What Makes a Binder Better Against a PTS EIIA Type-4 Domain: A Walk Through One Design Run

The target is the PTS EIIA type-4 domain-containing protein from Dolosigranulum pigrum.

Target sequence: MLGILVTGHGKFSEGLLHSLEMIAGKKNNVKNVIFEENMNLEVYTETINQSIKYFQETYDGVVVLTDLKGGTPFNVSLMESQSLSHVEVLAGANLPMLIEGTMKSEFYDSVEKLAKELVITGKTGVERGVIDSKDDETVIEEDGI

Starting binder sequence: QLTRSEKERKFRRILRRAKRKGKAMGITLISDYIDDDVRSYIKSLSDEDRKIFLDLLIKIMLQ

In silico complex, binder last:
Amino acid sequence: MLGILVTGHGKFSEGLLHSLEMIAGKKNNVKNVIFEENMNLEVYTETINQSIKYFQETYDGVVVLTDLKGGTPFNVSLMESQSLSHVEVLAGANLPMLIEGTMKSEFYDSVEKLAKELVITGKTGVERGVIDSKDDETVIEEDGI
Amino acid sequence: QLTRSEKERKFRRILRRAKRKGKAMGITLISDYIDDDVRSYIKSLSDEDRKIFLDLLIKIMLQ
């Protein structure tokens, strides 16, 4: 079983976690850490370090979802994880990544496997809405087979 | 033994049955109608089949 840690600027992680809870319910293995403008960087860094270590001790590892590549949440999470095993840090996180990560976290024991799948999910979860595309295939749905 | 298509059809039937059972019990969140029997089934699958099952579950959840 894996842990999920969500962290980003302002209410990024709080908003994603609230949306997840509406869709999938509350999950004990999914937590957030807020990075606020007025937060002392040393306090934030220690909070991230303690959170990652707690997840490593409680679960088989942790996937850290961050908002922006090269931002403080991403850089601190990478720096604090570099001496640790079973930690993967992703940037550009979105709600599809968090939902899929959460649902798979109960059944996965490889942090690397989950992280690689979530990168694909994050990229494919971004799509331009188009109405003029219509699939001509007939979808046959069988109930009660 | 089973083809991928046959596995996906089997998994969809299991998920539809779990959804109907959960609705009859007043469960409203799709993730909450996966009971211990369904969880044990998911855990019994190979890594490949587990991924197929969970991908289908998430797809249904988001509908």
């Amino acid at each position: 079983m894996l842990g999920i840690l969500v962290t980003g600027h302002g209410k990024f992680s709080e908003g994603l976690l609230h949306s997840l809870e509406m869709i999938a319910g509350k999950k004990n293995n999914v937590k957030n850490v807020i990075f606020e403008e007025n937060m002392n960087l040393e306090v934030y860094t220690e909070t991230i370090n303690q959170s990652i270590k707690y997840f490593q001790e409680t679960y088989d590892g942790v996937v850290v979802l961050t908002d922006l590549k090269g931002g403080t949440p991403f850089n601190v999470s990478l720096m604090e994880s570099q001496s640790l095993s079973h930690v993967e840090v992703l940037a550009g996180a979105n709600l599809p990544m968090l939902i899929e990560g959460t649902m798979k976290s109960e059944f996965y024991d490889s942090v690397e496997k989950l992280a690689k799948e979530l990168v694909i999910t994050g990229k494919t979860g971004v799509e331009r809405g188009v109405i003029d595309s219509k699939d001509d295939e007939t979808v046959i749905e069988e109930d009660g087979i | 033994q089973l083809t991928r298509s046959e596995k996906e059809r089997k998994f969809r039937r299991i998920l539809r049955r779990a959804k109907r059972k959960g609705k009859a019990m007043g469960i409203t969140l799709i993730s909450d109608y996966i009971d211990d029997d369904v969880r044990s089934y998911i855990k019994s699958l190979s890594d490949e089949d587990r991924k197929i099952f969970l991908d289908l579950l998430i797809k249904i959840m988001l509908q």

Every structure and every binding outcome described here was computed by a model; none was measured.

Step 1. The starting design was the current lead, and two mutations came together in the binder: glutamate in place of Arg39, on helix 2, and asparagine in place of Asp55, on helix 3. Arg39 had formed a salt bridge with the target's Glu106 and rested against Phe107, with the target's Lys27, another positive charge, nearby. Asp55 had paired with the target's Lys104, close to the like-charged Glu100. Predicted affinity was lower, so both mutations were dropped. The model gave no trustworthy placement for either new side chain. A likely factor is that glutamate puts a negative charge where a positive one had faced Glu106, but the pair cannot be separated.

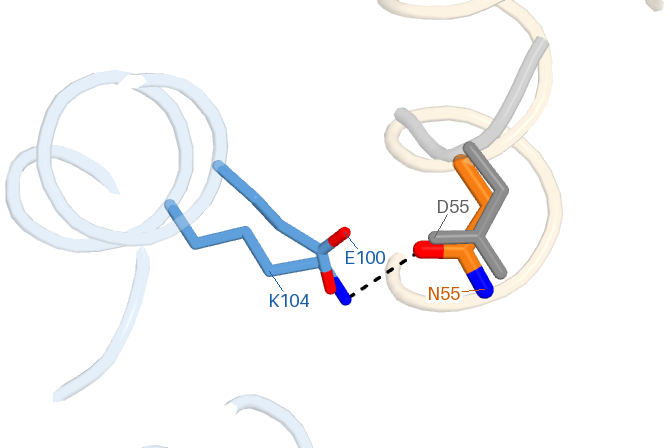
Asparagine in place of the binder's Asp55, with the old side chain in gray, the new one in orange and the target's Glu100 and Lys104 in blue. Here and below, any dashes link polar atoms that lie close in one sampled model; the text counts only contacts that most of the models share.

Step 2. Here there was a single mutation, proline in place of Leu57. This leucine sat on the binder's helix 3 and made only light contact with the target's Met103. The double mutant of step 1 was gone, so the comparison was again with the starting design. The proline version was a much poorer predicted binder, and the current lead stayed put. No reliable position came out for the new residue. Proline fits badly inside a helix, so the damage probably reached beyond one side chain.

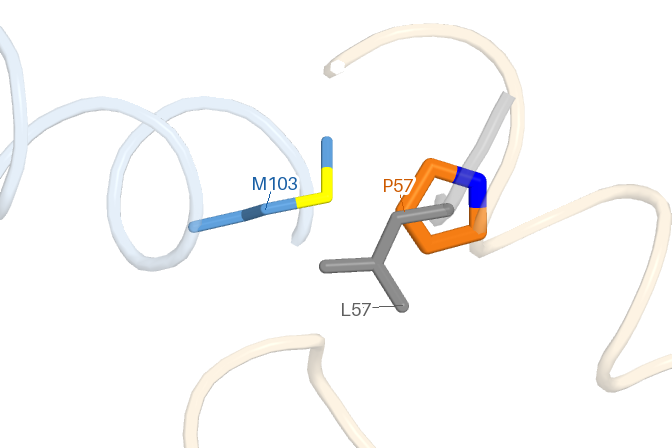
Proline in place of the binder's Leu57, shown with the target's Met103.

Step 3. Methionine replaced two binder residues, Arg16 on helix 1 and Leu29 in the loop before helix 2. Arg16 had only brushed the target's Asp143. Leu29 had skimmed Met22, Ile23, Ala24 and Gly25 of the target. Predicted affinity was essentially unchanged, and the current lead was kept. Met16 held no lasting contact, while Met29 settled against Ala24 and Gly25. Swapping one oily side chain for another of similar size at position 29 would be expected to change little.

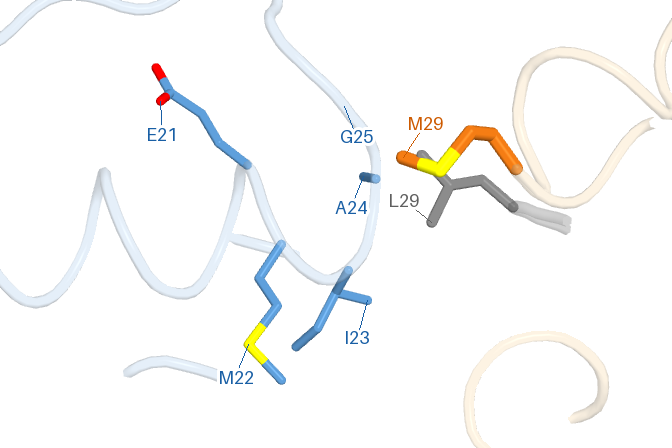
Methionine in place of the binder's Leu29, shown with the target's Glu21, Met22, Ile23, Ala24 and Gly25.

Step 4. Now alanine came in at two binder positions, replacing Arg16 and Leu54. Arg16, as before, had only a passing touch with Asp143. Leu54, on helix 3, rested against the target's Lys104 and Phe107. The double mutant ranked much lower in the predictions and was not carried forward. Neither alanine could be placed with confidence. Alanine is far smaller than leucine, so lost oily contact at position 54 may explain part of the drop, though the two mutations were never tested apart.

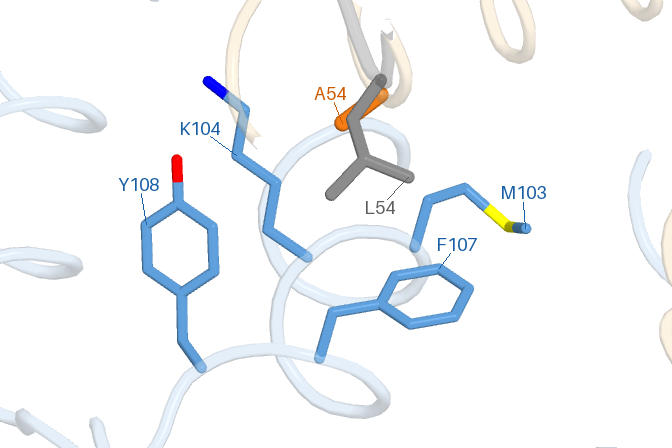
Alanine in place of the binder's Leu54, shown with the target's Met103, Lys104, Phe107 and Tyr108.

Step 5. Two binder mutations again: phenylalanine in place of Leu29 and alanine in place of Leu54. Leu29 had its light contacts along Met22 to Gly25 of the target, and Leu54 its footing on Lys104 and Phe107. This was a poorer predicted binder, and the current lead remained the starting design. The model again offered no dependable position for either residue. The shortened side chain at 54 is a reasonable suspect, but the larger ring at 29 cannot be cleared.

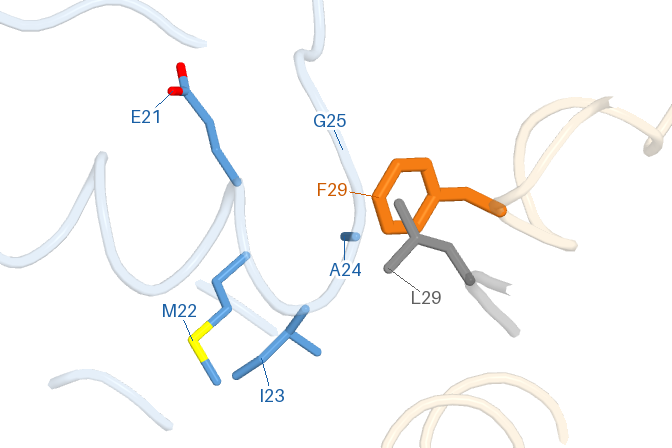
Phenylalanine in place of the binder's Leu29, shown with the target's Glu21, Met22, Ile23, Ala24 and Gly25.

Step 6. One mutation this time, phenylalanine in place of Ser31, in the same binder loop. The serine side chain had hydrogen-bonded to the backbone of the target's Ala24 and lain against Met103. Predicted affinity was higher, and the phenylalanine design became the current lead. Phe31 now touched Ala24, Ile99, Thr102 and Met103. The binder also shifted on the target, and its Leu29 gained contact with Ala24 and Gly25. The likely reason is size and oiliness: a large aromatic ring can cover more of this mostly nonpolar patch than a small polar serine.

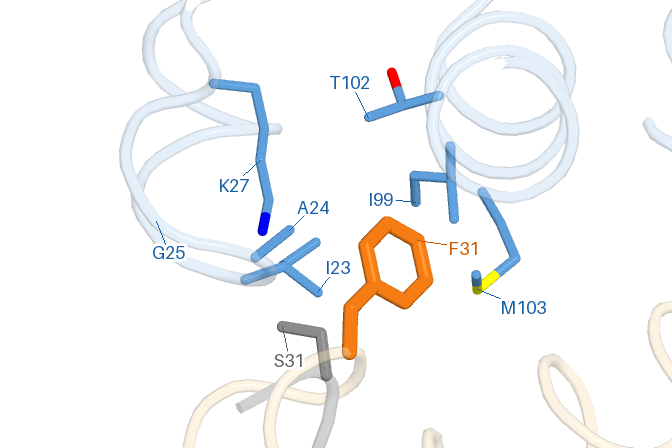
Phenylalanine in place of the binder's Ser31, shown with the target's Ile23, Ala24, Gly25, Lys27, Ile99, Thr102 and Met103.

Step 7. Next door to Phe31, two mutations arrived together: lysine in place of Leu29 and leucine in place of Ile30. Leu29 was resting on the target's Ala24 and Gly25. Ile30 touched Ile23 and shared a backbone-to-backbone hydrogen bond with it. The pair ranked higher in the predictions, and both mutations joined the current lead. The Lys29 side chain now hydrogen-bonded to the backbone of Glu21 and still touched Ala24. Leu30 kept the backbone bond and reached Ala24 and Met103. Phe31 gained a backbone-to-backbone hydrogen bond with Ala24 and contacts with Leu20 and Gly25, but left Ile99. The added polar bond may have helped, though credit belongs to the pair.

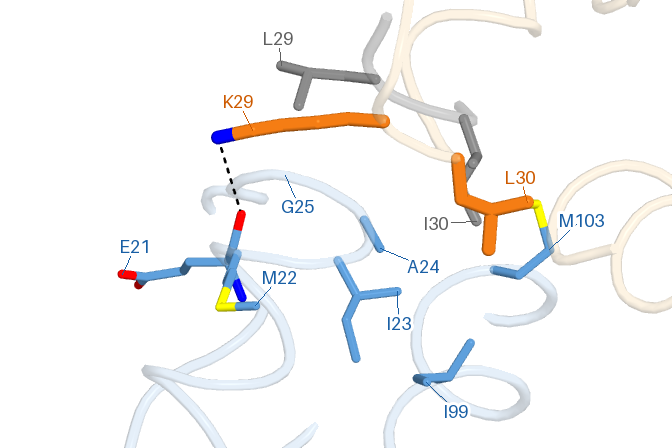
Lysine in place of the binder's Leu29 and leucine in place of its Ile30, shown with the target's Glu21, Met22, Ile23, Ala24, Gly25, Ile99 and Met103.

Step 8. Against this new lead, glycine replaced the binder's Arg20 and tyrosine replaced Lys29. Arg20, on helix 1, had no steady contact with the target. Lys29 held its hydrogen bond to the Glu21 backbone and touched Ala24. The result was a much poorer predicted binder, and the lead kept its arginine and lysine. Tyr29 lay on Ala24 and Gly25 without the bond to Glu21. Leu30 moved to Ile23, losing Ala24 and Met103, and Phe31 let go of Leu20. The missing hydrogen bond is a plausible cause, but the glycine may have contributed.

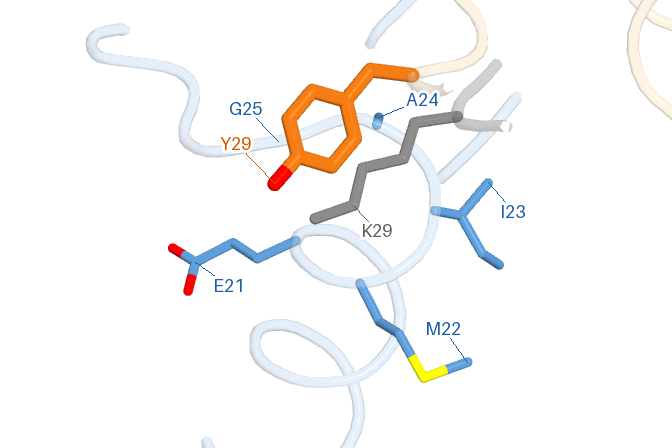
Tyrosine in place of the binder's Lys29, shown with the target's Glu21, Met22, Ile23, Ala24 and Gly25.

Step 9. The binder's Lys29 was changed again, to isoleucine, along with lysine in place of Asp47 on helix 3. Lys29 had the same bond to Glu21, and Asp47 formed a salt bridge with the target's Lys113. Predicted affinity was much lower, so the current lead did not change. Ile29 rested on Ala24 and Gly25 but, being nonpolar, could not replace the side-chain hydrogen bond. Leu30 lost Ala24 and Met103, and Phe31 lost Leu20. Lys47 found a new salt bridge with the target's Asp109, so charge pairing was not simply lost there. The two effects remain tangled.

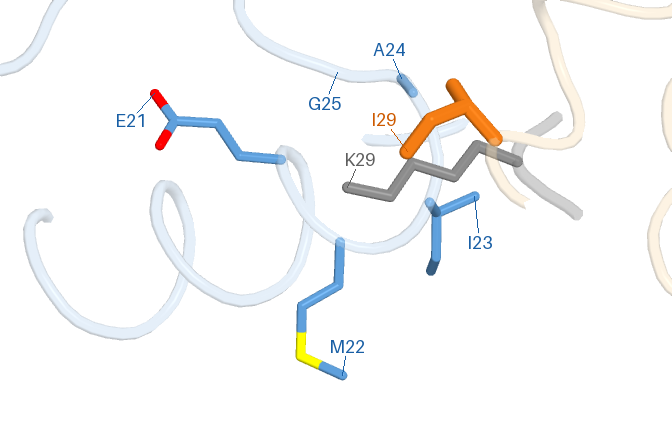
Isoleucine in place of the binder's Lys29, shown with the target's Glu21, Met22, Ile23, Ala24 and Gly25.

Step 10. Back to helix 3 for one mutation, methionine in place of the binder's Leu57. In the current lead, this leucine rested squarely on the target's Met103. The predictions put the two designs level, and leucine was retained. Met57 kept the contact with Met103, and the binder's Ile34 picked up one with Phe107. Both side chains are oily and similar in size, which probably explains the even result.

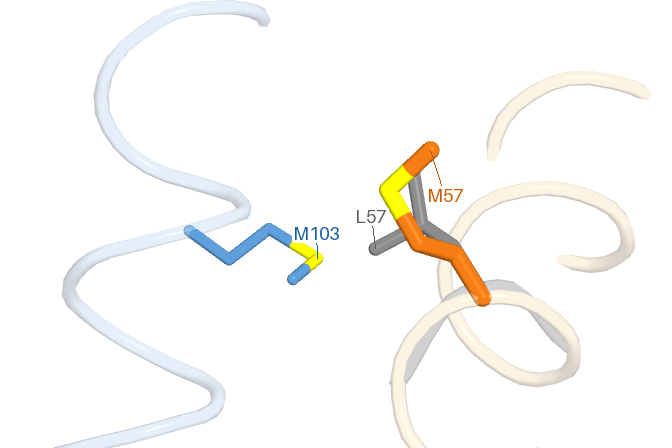
Methionine in place of the binder's Leu57, shown with the target's Met103.

Step 11. Proline in place of Phe31 was the only mutation. By now Phe31 touched Leu20, Ala24, Gly25, Lys27, Thr102 and Met103 of the target, and shared its backbone hydrogen bond with Ala24. The proline design ranked far lower in the predictions, and Phe31 stayed. Pro31 touched only Ala24 and Met103, and the backbone bond was gone. Lys29 now bonded to the backbone of Met22, while Leu30 lost Ala24 and Ile34 lost Met103. Proline is smaller and has no aromatic ring, so it probably could not cover the same surface.

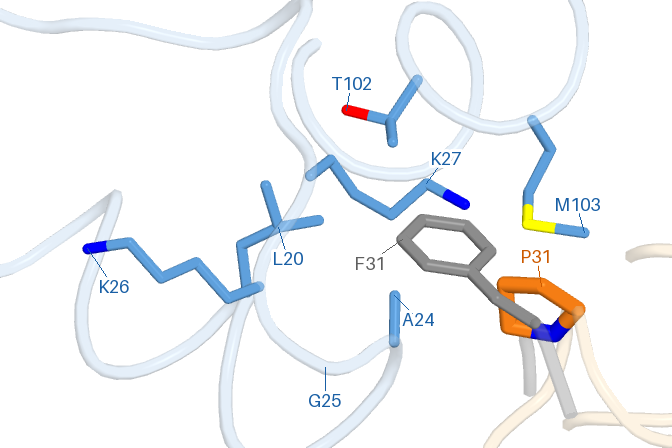
Proline in place of the binder's Phe31, shown with the target's Leu20, Ala24, Gly25, Lys26, Lys27, Thr102 and Met103.

Step 12. The next pair in the binder was tyrosine in place of Arg20 and phenylalanine in place of Leu30. Arg20 still had no steady partner on the target. Leu30 had its backbone bond with Ile23 and contacts with Ala24 and Met103. This double mutant was a far poorer predicted binder and was set aside. Phe30 kept only Met103. Phe31 lost its backbone bond with Ala24, and Asp47 lost its salt bridge with Lys113. The bulkier ring at 30 may have disturbed the loop, but Tyr20 came with it and its share is unknown.

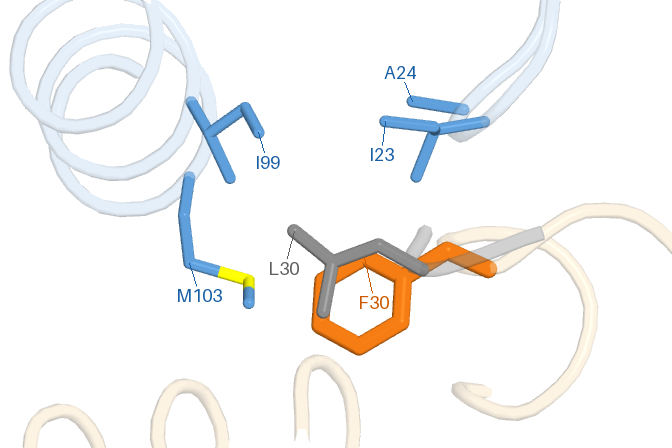
Phenylalanine in place of the binder's Leu30, shown with the target's Ile23, Ala24, Ile99 and Met103.

Step 13. Alanine replaced the binder's Ser40, on helix 2, and phenylalanine replaced Leu57. Ser40 had no steady contact with the target, and Leu57 rested on Met103. Predicted affinity held level, so the current lead was left as it was. Ala40 also touched nothing lasting. Phe57 stayed on Met103, and Ile34 again reached Phe107. An aromatic side chain is still oily, which probably let it serve in leucine's place.

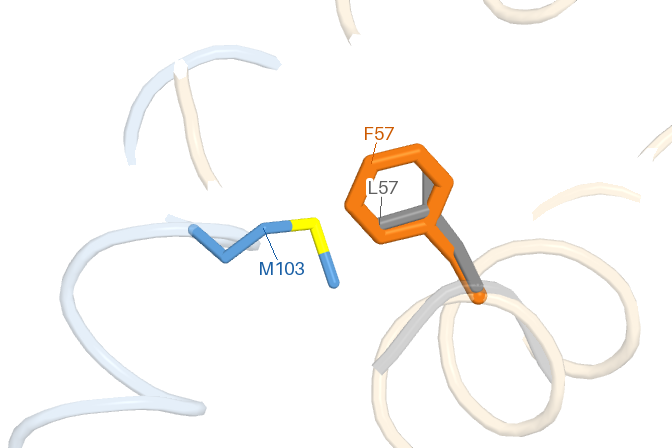
Phenylalanine in place of the binder's Leu57, shown with the target's Met103.

Step 14. Serine in place of the binder's Asp55 came with methionine in place of Leu57. Asp55 had its salt bridge with Lys104 but sat near the like-charged Glu100; Leu57 was on Met103. The pair ranked about equal to the current lead, which was kept. Ser55 formed a hydrogen bond with Glu100, and Met57 remained on Met103. Removing a negative charge near Glu100 may have offset the lost salt bridge.

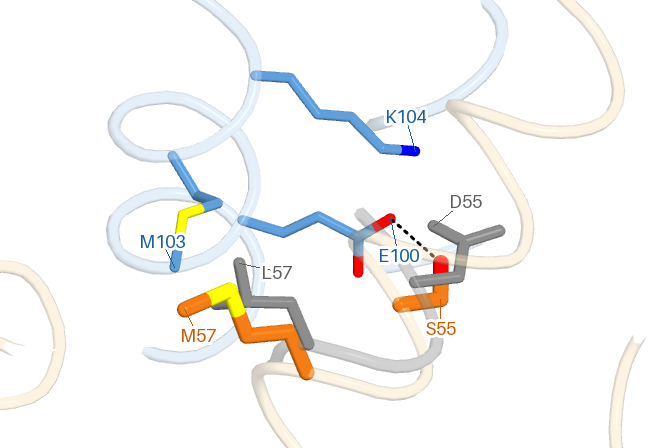
Serine in place of the binder's Asp55 and methionine in place of its Leu57, shown with the target's Glu100, Met103 and Lys104.

Step 15. Isoleucine took the place of two binder residues, Lys29 and Arg50. Lys29 was bonded to the Glu21 backbone and touching Ala24, while Arg50, on helix 3, only grazed the target's Phe107. Predicted affinity fell a long way, and neither mutation was kept. Ile29 lay on Ala24 and Gly25, with the bond to Glu21 missing, and Ile50 moved onto Tyr108. Leu30 lost Ala24 and Met103, and Phe31 lost Leu20. The lost polar bond is again a likely contributor, with Ile50 as an unseparated partner.

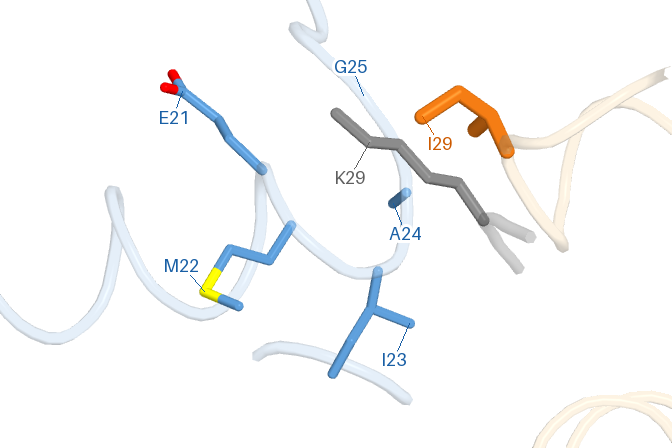
Isoleucine in place of the binder's Lys29, shown with the target's Glu21, Met22, Ile23, Ala24 and Gly25.

Step 16. Two more binder mutations were paired, tyrosine in place of Arg20 and glutamine in place of Leu57. Arg20 had no lasting target contact, and Leu57 rested on Met103. The design was a much poorer predicted binder, leaving the current lead in place. The model could not position either new residue reliably. Glutamine is polar and would suit an oily neighbor like Met103 less well, though Tyr20 may share the blame.

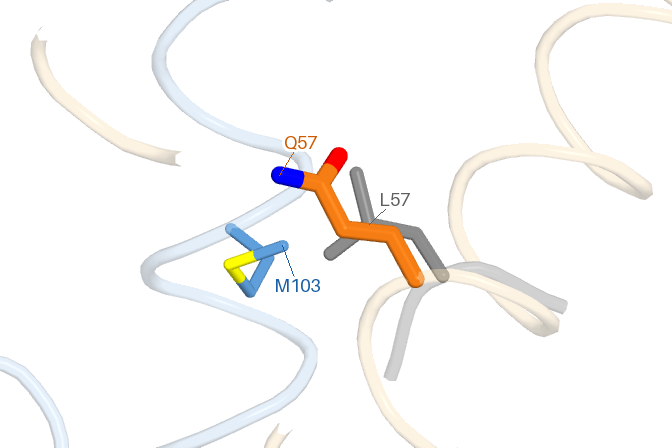
Glutamine in place of the binder's Leu57, shown with the target's Met103.

Step 17. Leucine replaced the binder's Ile34, at the end of the loop, and lysine replaced Arg50. Ile34 rested on Met103, and Arg50 had its slight contact with Phe107. Predicted affinity was higher, and both mutations entered the current lead. Leu34 touched Phe107 as well as Met103, while Lys50 kept the same faint contact and the same positive charge. The extra oily contact at 34 is the more visible change, but the mutations were not tested separately.

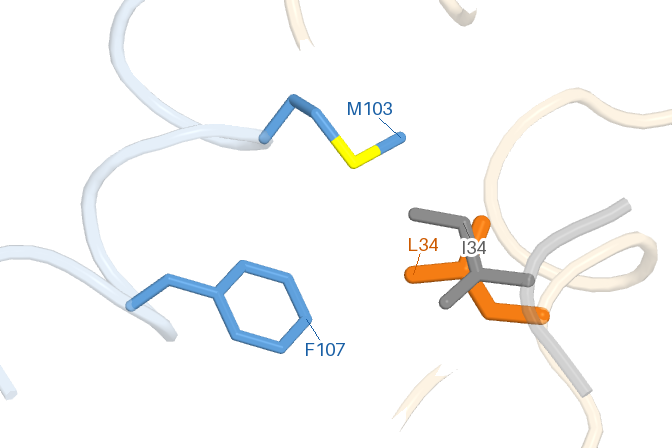
Leucine in place of the binder's Ile34, shown with the target's Met103 and Phe107.

Step 18. Glutamine replaced the binder's Met25, on helix 1, and leucine replaced Phe31. Met25 had no steady target contact. Phe31 still had its broad set of contacts, from Leu20 to Met103, and its backbone bond with Ala24. This was a poorer predicted binder, and the current lead stood. Leu31 kept the backbone bond and touched Ala24, Gly25, Lys27 and Met103, but lost Leu20 and Thr102. Leu54 and Leu57 also came away from Met103. Leucine is smaller than phenylalanine, which fits the reduced coverage, though Gln25 was present too.

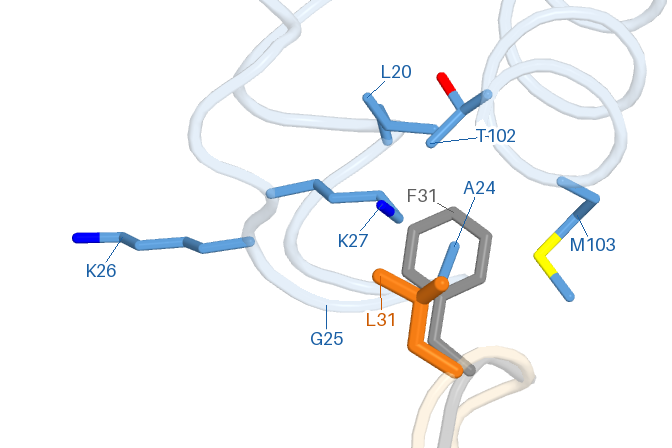
Leucine in place of the binder's Phe31, shown with the target's Leu20, Ala24, Gly25, Lys26, Lys27, Thr102 and Met103.

The best design overall was therefore the lead from step 17. It carried Lys29, Leu30, Phe31, Leu34 and Lys50, and it was a far better predicted binder than the starting design.

Final binder sequence: QLTRSEKERKFRRILRRAKRKGKAMGITKLFDYLDDDVRSYIKSLSDEDKKIFLDLLIKIMLQ

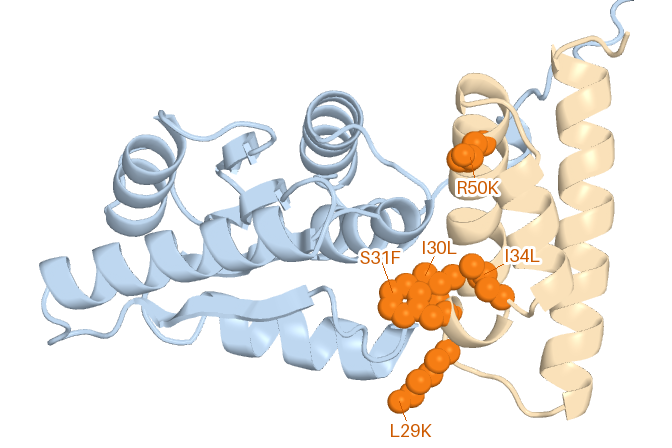
The whole final complex, with the target in pale blue, the binder in pale orange and the side chains that differ from the start as orange spheres.

What does this target want from a binder? The predictions favor a loop, binder positions 29 to 34, that covers the target's Leu20 to Lys27 stretch and reaches Met103. Position 31 wants a large aromatic side chain: phenylalanine beat serine and proline in single swaps, and leucine also fell short, though with a second mutation. Position 29 favors lysine, whose side chain can bond to the Glu21 backbone. Tyrosine and isoleucine lost that bond and ranked much lower, always with a partner mutation. Leucine looks suitable at 30 and 34, but both arrived in pairs.

On helix 3, position 57 needs an oily side chain against Met103. Leucine, methionine and phenylalanine were predicted to be about equal, proline was much worse, and glutamine did badly in a pair. Leucine at 54 is worth keeping, since both designs with alanine there ranked lower, again in pairs. Position 55 is more forgiving: serine was tolerated alongside Met57, so the salt bridge to Lys104 does not look essential. On helix 2, Arg39 faces Glu106, and the one design that reversed its charge ranked lower, with a second mutation present.

The things to avoid are proline at 31 or 57, and loss of the polar bond at 29. Caution also applies at Arg20: it has no steady target contact, yet all three designs that changed it ranked much lower, each with another mutation, and the contacts do not explain whether it matters.